# Mutating a minibinder against a mandelate racemase-family protein

Our target is a mandelate racemase/muconate lactonizing enzyme N-terminal domain-containing protein from a Dehalococcoidia bacterium: MKIASVKAVYPKYENTVPSWRTHLWQIVVRIETDTGQTGWGFGGGGKAAVEIVNGHFSEILVGRPLNSLSDISEIWDYLYTESIPYGRKGIAIMALSGIDLSLYDILGKAEKKTSS

Our starting design is a 93-residue minibinder: DDDEDLDDEELEERLREARAKLSEYAAKALVNGKLVYSAEQIELFIEYYRAAYILAYRRMKRSSGDSRRAHALYRQYKSDYEDAADELRDLLQ

This is the structural model for those sequences.
């Protein structure tokens, strides 16, 4: 299967106590495949990370094969390398963590369908 | 809690269960643009990230020990767990 769409949102958090962390908190990542699989992941980095996912990372991800754990590792390594100009250990890694978990979710769902 | 005593298969099941519950809230957030901070939701994030960082740690120790991805994910998931635990403490005050 191939990645068909990538979308992230930073939901409006109600009843929050203002802090720097709540402005850079969890984002929701949804990835869909051409076979109709949907995967969900949660990352950090707030609205800045949403823009990284929806822009730069989405452009890289759409059309890439996703059939094995090695594909997830290859995708992660490529996105990490492409995001070095954003700085290491920063918002880009928070966005990547959500993508990584979404891809694992897709493979877990796909393996259950294909084994039966 | 004794999550560190669970084997990888048990931790992966806990990760899947927590993610399934969080996915229901995520779908609402995508439609409505909202995710409500409640103790229940934050506890699900704690469960999710606790399982994730322990698994990432074990993968890191089982690889050749220098996997950049395993180290980065371990550090990030552990930080996410700690942030969620702090948010729960702040909410309950």
């Amino acid at each position: 299967m191939k990645i068909a769409s990538v979308k992230a949102v930073y939901p409006k958090y109600e009843n929050t106590v203002p802090s720097w962390r709540t402005h850079l908190w969890q984002i929701v990542v949804r990835i869909e495949t051409d076979t109709g699989q949907t995967g969900w992941g949660f990352g950090g980095g707030g609205k800045a990370a949403v823009e990284i996912v929806n822009g730069h990372f989405s452009e890289i991800l759409v059309g890439r094969p996703l059939n094995s754990l090695s594909d997830i590792s290859e995708i992660w390594d490529y996105l990490y390398t492409e995001s070095i100009p954003y700085g290491r250990k920063g918002i880009a890694i928070m966005a990547l963590s959500g993508i990584d978990l979404s891809l694992y979710d897709i493979l877990g769902k796909a393996e259950k369908k294909t084994s039966s | 809690d004794d999550d560190e005593d669970l084997d990888d298969e048990e931790l992966e099941e806990r990760l899947r269960e927590a993610r399934a519950k969080l996915s229901e809230y995520a779908a609402k957030a995508l439609v409505n643009g909202k995710l409500v901070y409640s103790a229940e939701q934050i506890e699900l994030f704690i469960e999710y990230y606790r399982a994730a960082y322990i698994l990432a740690y074990r993968r890191m120790k089982r690889s050749s020990g220098d996997s950049r991805r395993a180290h980065a994910l371990y550090r990030q998931y552990k930080s996410d767990y700690e942030d969620a635990a702090d948010e729960l403490r702040d909410l309950l005050q």

The site spans the target's strands, around Val28, Trp40 and Phe42, and its helices, around Trp76, Asp100 and Asp105. Every structure and outcome here is computed, with nothing measured at the bench. We compare each variant with the incumbent, the best design so far.

## 1. R69Q

Arg69, in the binder's third helix, rests against the target's Trp76, forms a salt bridge with Asp100 and hydrogen-bonds to Tyr104. With R69Q, the predicted interaction weakens. Glutamine only grazes the target's Ser73, Trp76 and Asp77, and nearby packing loosens. The shorter, neutral side chain apparently offers little to replace what arginine supplies.

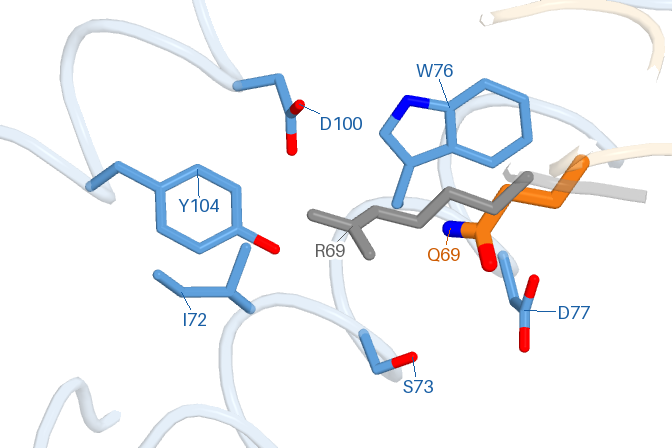
R69Q near the target's Trp76, Asp77, Asp100 and Tyr104, with the old side chain gray, the new one orange and target residues blue. Throughout, dashed lines are the polar contacts of just the one model drawn; only those that persist from model to model count as bonds in the text.

## 2. R19Y

In the binder's first helix, Arg19 lies against the target's Asp105 and pairs with its charge. The computed verdict on R19Y is worse binding. Tyrosine still touches Asp105 and hydrogen-bonds to the target's Trp40 backbone, but the salt bridge disappears. This spot may prefer a flexible, positive side chain to a rigid ring.

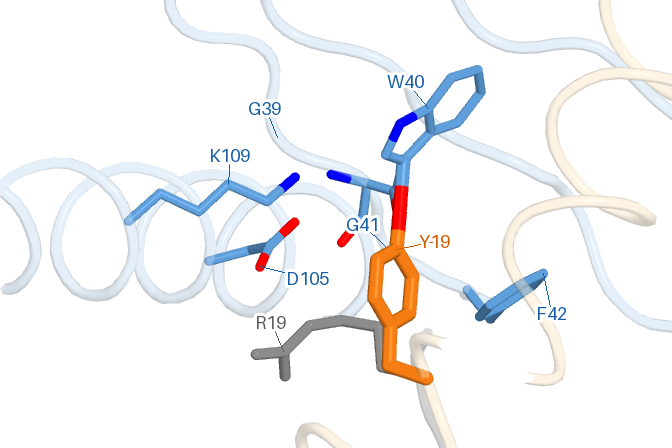
R19Y with the target's Trp40, Phe42 and Asp105.

## 3. A26V

The binder's Ala26 nestles against the target's Val28, Trp40 and Phe42. Relative to the incumbent, A26V is predicted to bind about the same. Valine keeps Val28 and Trp40 but leaves Phe42, while the pose shifts and a backbone hydrogen bond to the target's Lys12 is lost. The extra bulk seems to be accommodated by moving the binder, for no net gain.

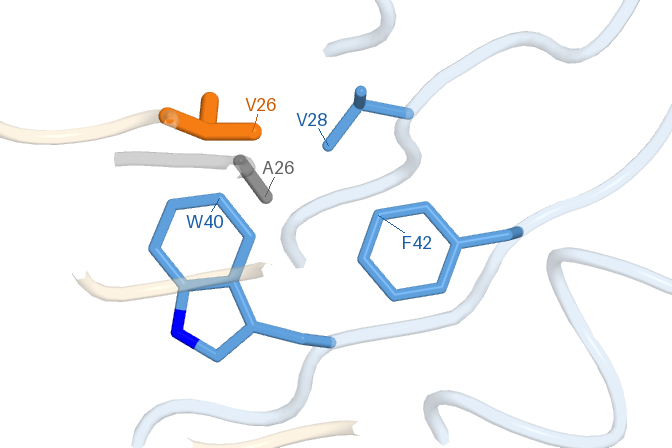
A26V with the target's Val28, Trp40 and Phe42.

## 4. F45R

Phe45, in the binder's second helix, contacts the target's Gln26 and Phe42. In the model, F45R performs better than the incumbent, and we carry it forward. Arginine gives up Phe42 but both touches and hydrogen-bonds to Gln26, so a polar side chain may suit this polar neighbor. Meanwhile the binder's Arg19 trades its salt bridge for packing against the target's Leu101 and Tyr104, and the binder's Ser23 hydrogen-bonds to Asp105 instead. The benefit could lie partly in that rearrangement.

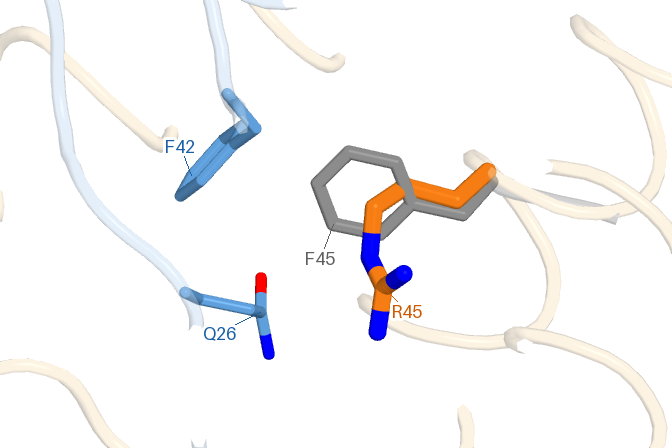
F45R with the target's Gln26 and Phe42, the old binder superimposed on the new pose.

## 5. R69P and D90E

The binder's Arg69 now lies against the target's Trp76 and Asp77, forming a salt bridge with the latter, while the binder's Asp90 pairs with the target's Arg21. Swap in R69P and D90E, and we expect a weaker binder. Glutamate preserves the Arg21 pairing. Proline touches the target's Asp77 and Tyr80, with a backbone hydrogen bond to Trp76, but carries no charge and can strain a helix. It is the likelier culprit, though the mutations are not separated.

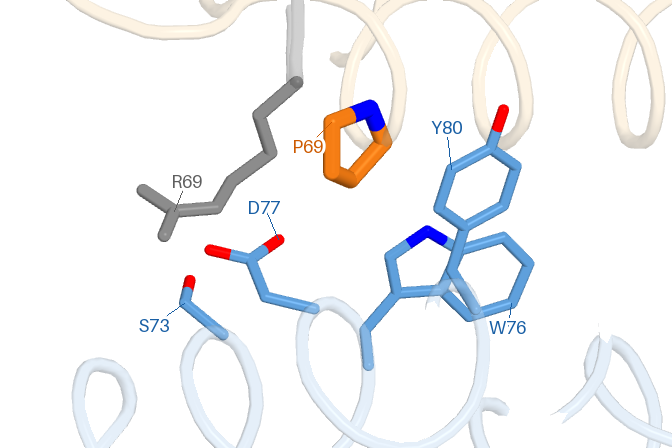
R69P with the target's Trp76, Asp77 and Tyr80.

## 6. R45F and E87L

The binder's Arg45 hydrogen-bonds to the target's Gln26, and its Glu87 only brushes the target's Arg21 and Gln26. With R45F and E87L together, the modelled design seems a weaker binder. Leucine finds the target's Leu24, and phenylalanine regains Phe42 but cannot hydrogen-bond to Gln26. This fits the earlier preference for arginine, although leucine may share the blame.

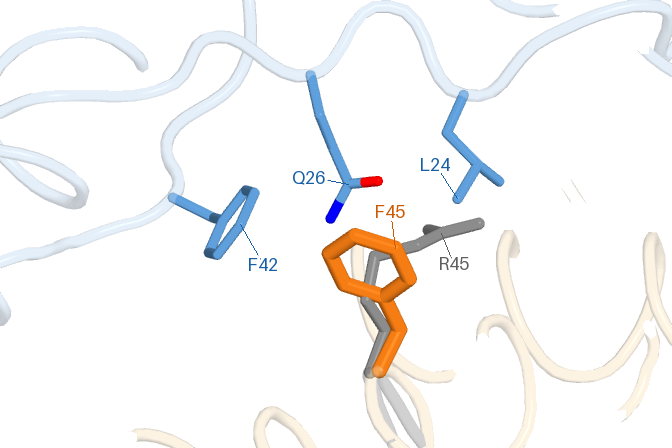
R45F with the target's Leu24, Gln26 and Phe42, the old binder superimposed on the new pose.

## 7. E12R and D80E

The binder's Glu12 has no lasting contact with the target, while its Asp80 hydrogen-bonds to the target's Ser97. In the E12R and D80E variant, the predicted interaction is preserved. Arginine also stays clear of the target, and glutamate keeps the hydrogen bond while adding some packing against Ser97. Either acid seems able to serve that hydroxyl. The incumbent stays.

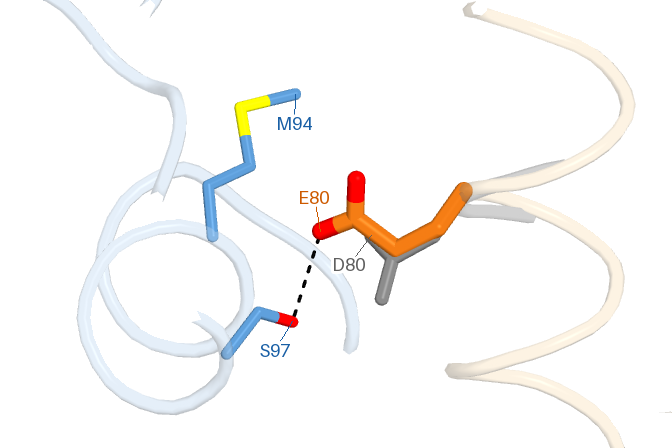
D80E with the target's Met94 and Ser97.

## 8. D66R

Asp66 sits in a binder loop, without a stable partner on the target. For D66R, the verdict is poorer predicted binding. Arginine finds no partner either, yet the binder's Arg45 loses its hydrogen bond to the target's Gln26, and its Arg68 loses a salt bridge to the target's Asp77. Direct contacts do not explain this; reversing the charge may unsettle the start of the third helix.

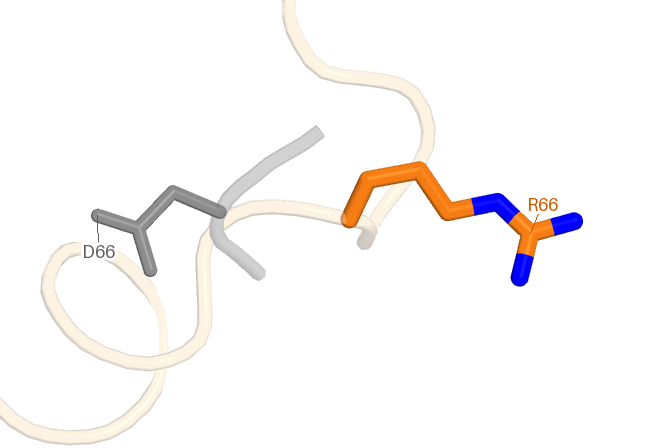
D66R, the old binder superimposed on the new pose, with no target residue near enough to draw.

## 9. L30F

Back in the first helix, the binder's Leu30 touches the target's Val9 and Trp40. L30F probably binds better than the incumbent, according to the prediction, and takes its place. Phenylalanine keeps both partners and extends to the target's Lys7, Val28 and Arg30. A broad ring plausibly covers this face of the strands more fully, including the nonpolar stems of the lysine and arginine.

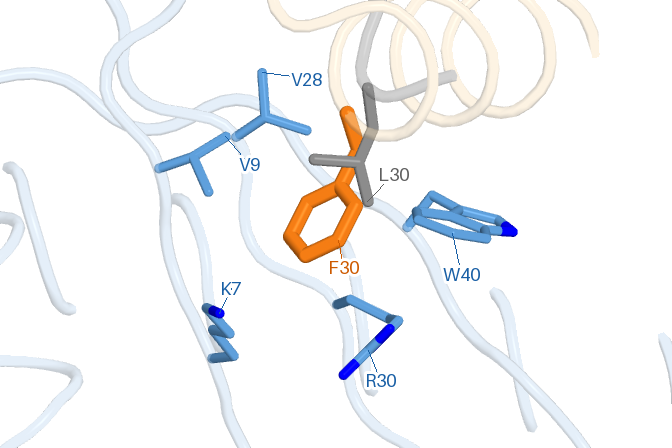
L30F with the target's Lys7, Val9, Val28, Arg30 and Trp40.

## 10. R19F and V36G

The binder's Arg19 leans on the target's Leu101 and Tyr104, and Val36, in the binder's strand, skims the target's Glu14 and Asn15. The R19F and V36G variant performs far worse than the incumbent in the model. Phenylalanine turns to the target's Trp40, Phe42 and Asp105, the pose shifts, and the binder's Ser23 loses its hydrogen bonds. Glycine hardly contacts Glu14 and generally destabilizes strands. Either mutation could be responsible.

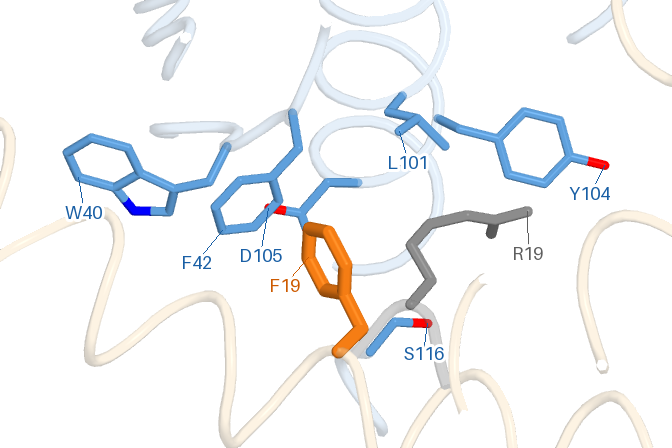
R19F with the target's Trp40, Phe42, Leu101, Tyr104 and Asp105.

## 11. S23R

The binder's Ser23 hydrogen-bonds to the target's Asp105 and Lys109. Introduce S23R, and predicted binding falls. Arginine gains a salt bridge with Asp105 and lies against the target's Trp40, but also brings its positive charge close to Lys109. A small hydroxyl can probably satisfy both oppositely charged neighbors, whereas arginine attracts one and repels the other.

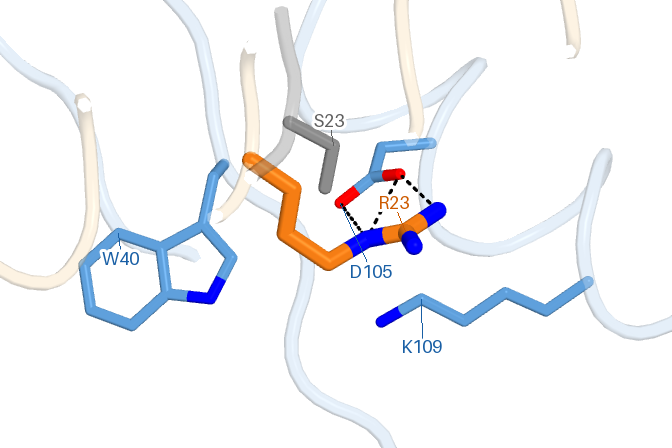
S23R with the target's Trp40, Asp105 and Lys109.

## 12. R69Y

The binder's Arg69 still contacts the target's Trp76 and forms its salt bridge with Asp77. Modelled in the complex, R69Y appears to be a much weaker binder. Tyrosine retains only Trp76, and farther away the binder's Tyr37 loses a backbone hydrogen bond to the target's Glu14. Leaving Asp77 without a compensating contact may contribute, though it hardly explains so large a drop.

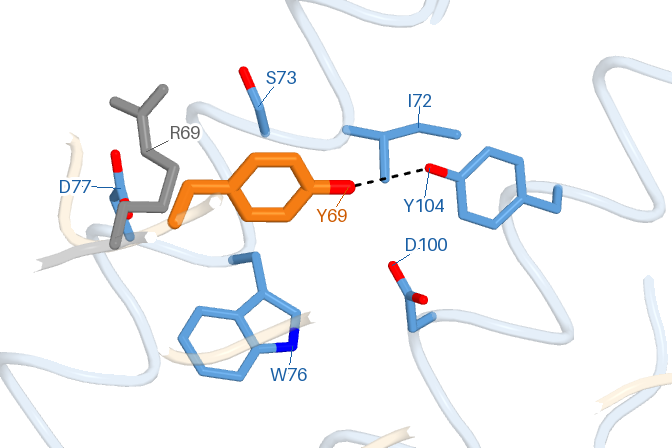
R69Y with the target's Ser73, Trp76, Asp77 and Asp100.

## 13. A72W

Ala72, in the binder's third helix, sits against the target's Trp76 and Tyr80. In the A72W variant, the computed interaction is weakened. Tryptophan keeps both and reaches the target's Lys89 and Ile93, but the binder's second helix loses contacts with the target's Phe42 and Gln26. The large ring may enlarge its own patch at the expense of the fit elsewhere.

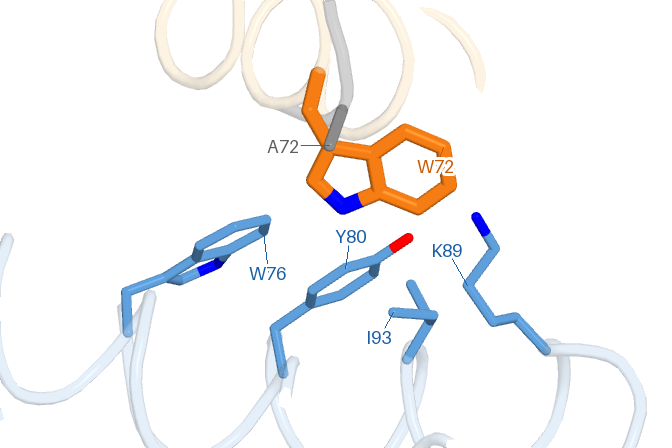
A72W with the target's Trp76, Tyr80, Lys89 and Ile93.

## 14. R69F

We return to the binder's Arg69, against the target's Trp76 and Asp77. For R69F, the verdict is that predicted binding holds steady, so the incumbent remains. Phenylalanine has no salt bridge, but touches both residues and adds the target's Tyr80. Enough packing can apparently stand in for the charge. Tyrosine, just a hydroxyl larger, does not settle this way, for reasons the contacts leave unclear.

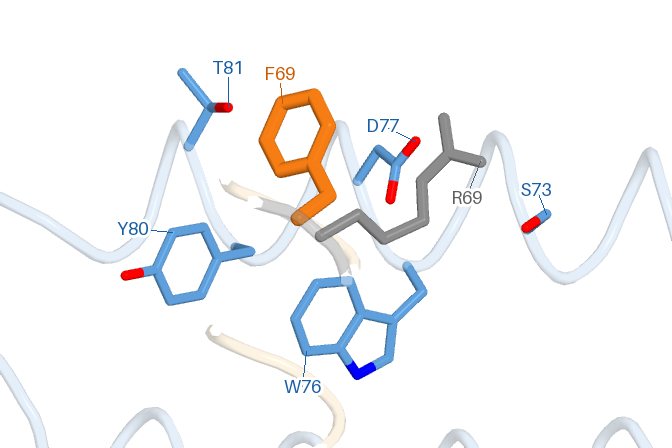
R69F with the target's Trp76, Asp77 and Tyr80.

## 15. R68M and Q76M

The binder's Arg68 now only grazes the target's Thr81, while its Gln76 hydrogen-bonds to the target's Trp76 and touches Ile93. With R68M and Q76M, the design is predicted to bind better, and becomes the incumbent. Met68 makes no persistent contact, but Met76 settles among the target's Trp76, Ile93, Leu96, Ser97 and Asp100. A flexible, nonpolar side chain filling this largely hydrophobic pocket is a plausible explanation, though neither mutation is tested alone.

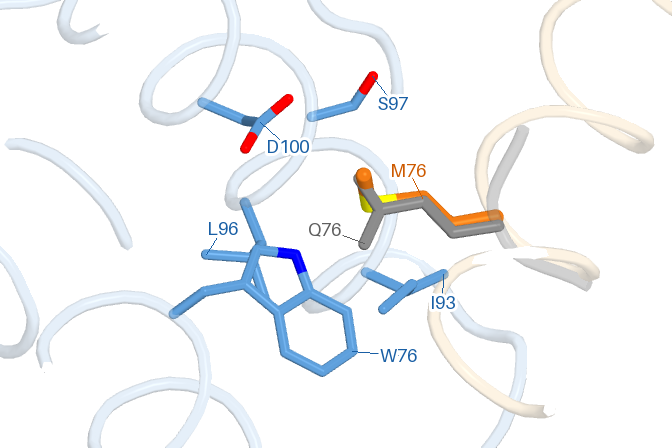
Q76M with the target's Trp76, Ile93, Leu96, Ser97 and Asp100.

## 16. D86N

The binder's Asp86 has no regular contact with the target. In the prediction, D86N performs on par with the incumbent, and is not kept. Asparagine makes no lasting contact either, so the charge here seems to matter little.

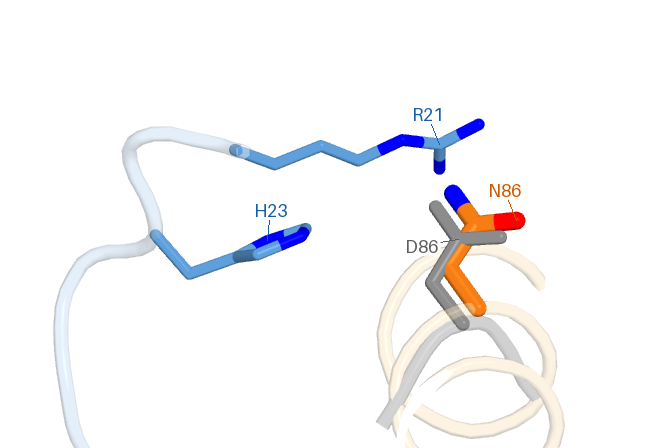
D86N with the target's Arg21 and His23.

## What this target wants

The best design carries L30F, F45R, R68M and Q76M, and is predicted to bind far better than the start, with a confidently modelled interface.

Its sequence is: DDDEDLDDEELEERLREARAKLSEYAAKAFVNGKLVYSAEQIELRIEYYRAAYILAYRRMKRSSGDSMRAHALYRMYKSDYEDAADELRDLLQ

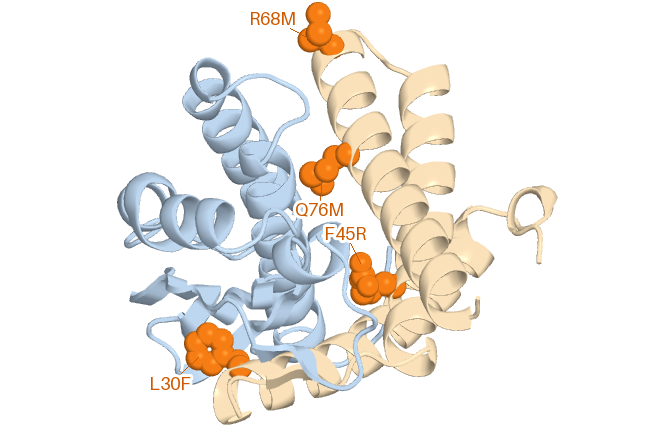
The final complex, target pale blue and binder pale orange, with side chains that differ from the start as orange spheres.

Along the target's strands, the predictions favor a broad aromatic ring at binder position 30, over Val9, Val28 and Trp40, while alanine suffices at 26. The binder's Gly33, Leu35 and Tyr37 pair through their backbones with the target's Lys12 and Glu14. Beside the target's Gln26, arginine is preferred to phenylalanine at binder position 45, although its hydrogen bond comes and goes.

Along the target's helices, they favor arginine at binder position 19 and a small hydroxyl at 23, facing Asp105 and Lys109. Around the target's Trp76, the favored design has arginine at 69, where phenylalanine does about as well, alanine at 72, and methionine at 76, introduced together with Met68. The binder's Tyr77 and Asp80 add hydrogen bonds to the target's Asp100 and Ser97.

The predictions discourage tyrosine at binder position 19, arginine at 23 or 66, glutamine or tyrosine at 69, and tryptophan at 72. Phenylalanine at 19, glycine at 36 and proline at 69 are also suspect, though each appears only alongside another mutation. Added contact seems to pay only when the rest of the interface stays well seated.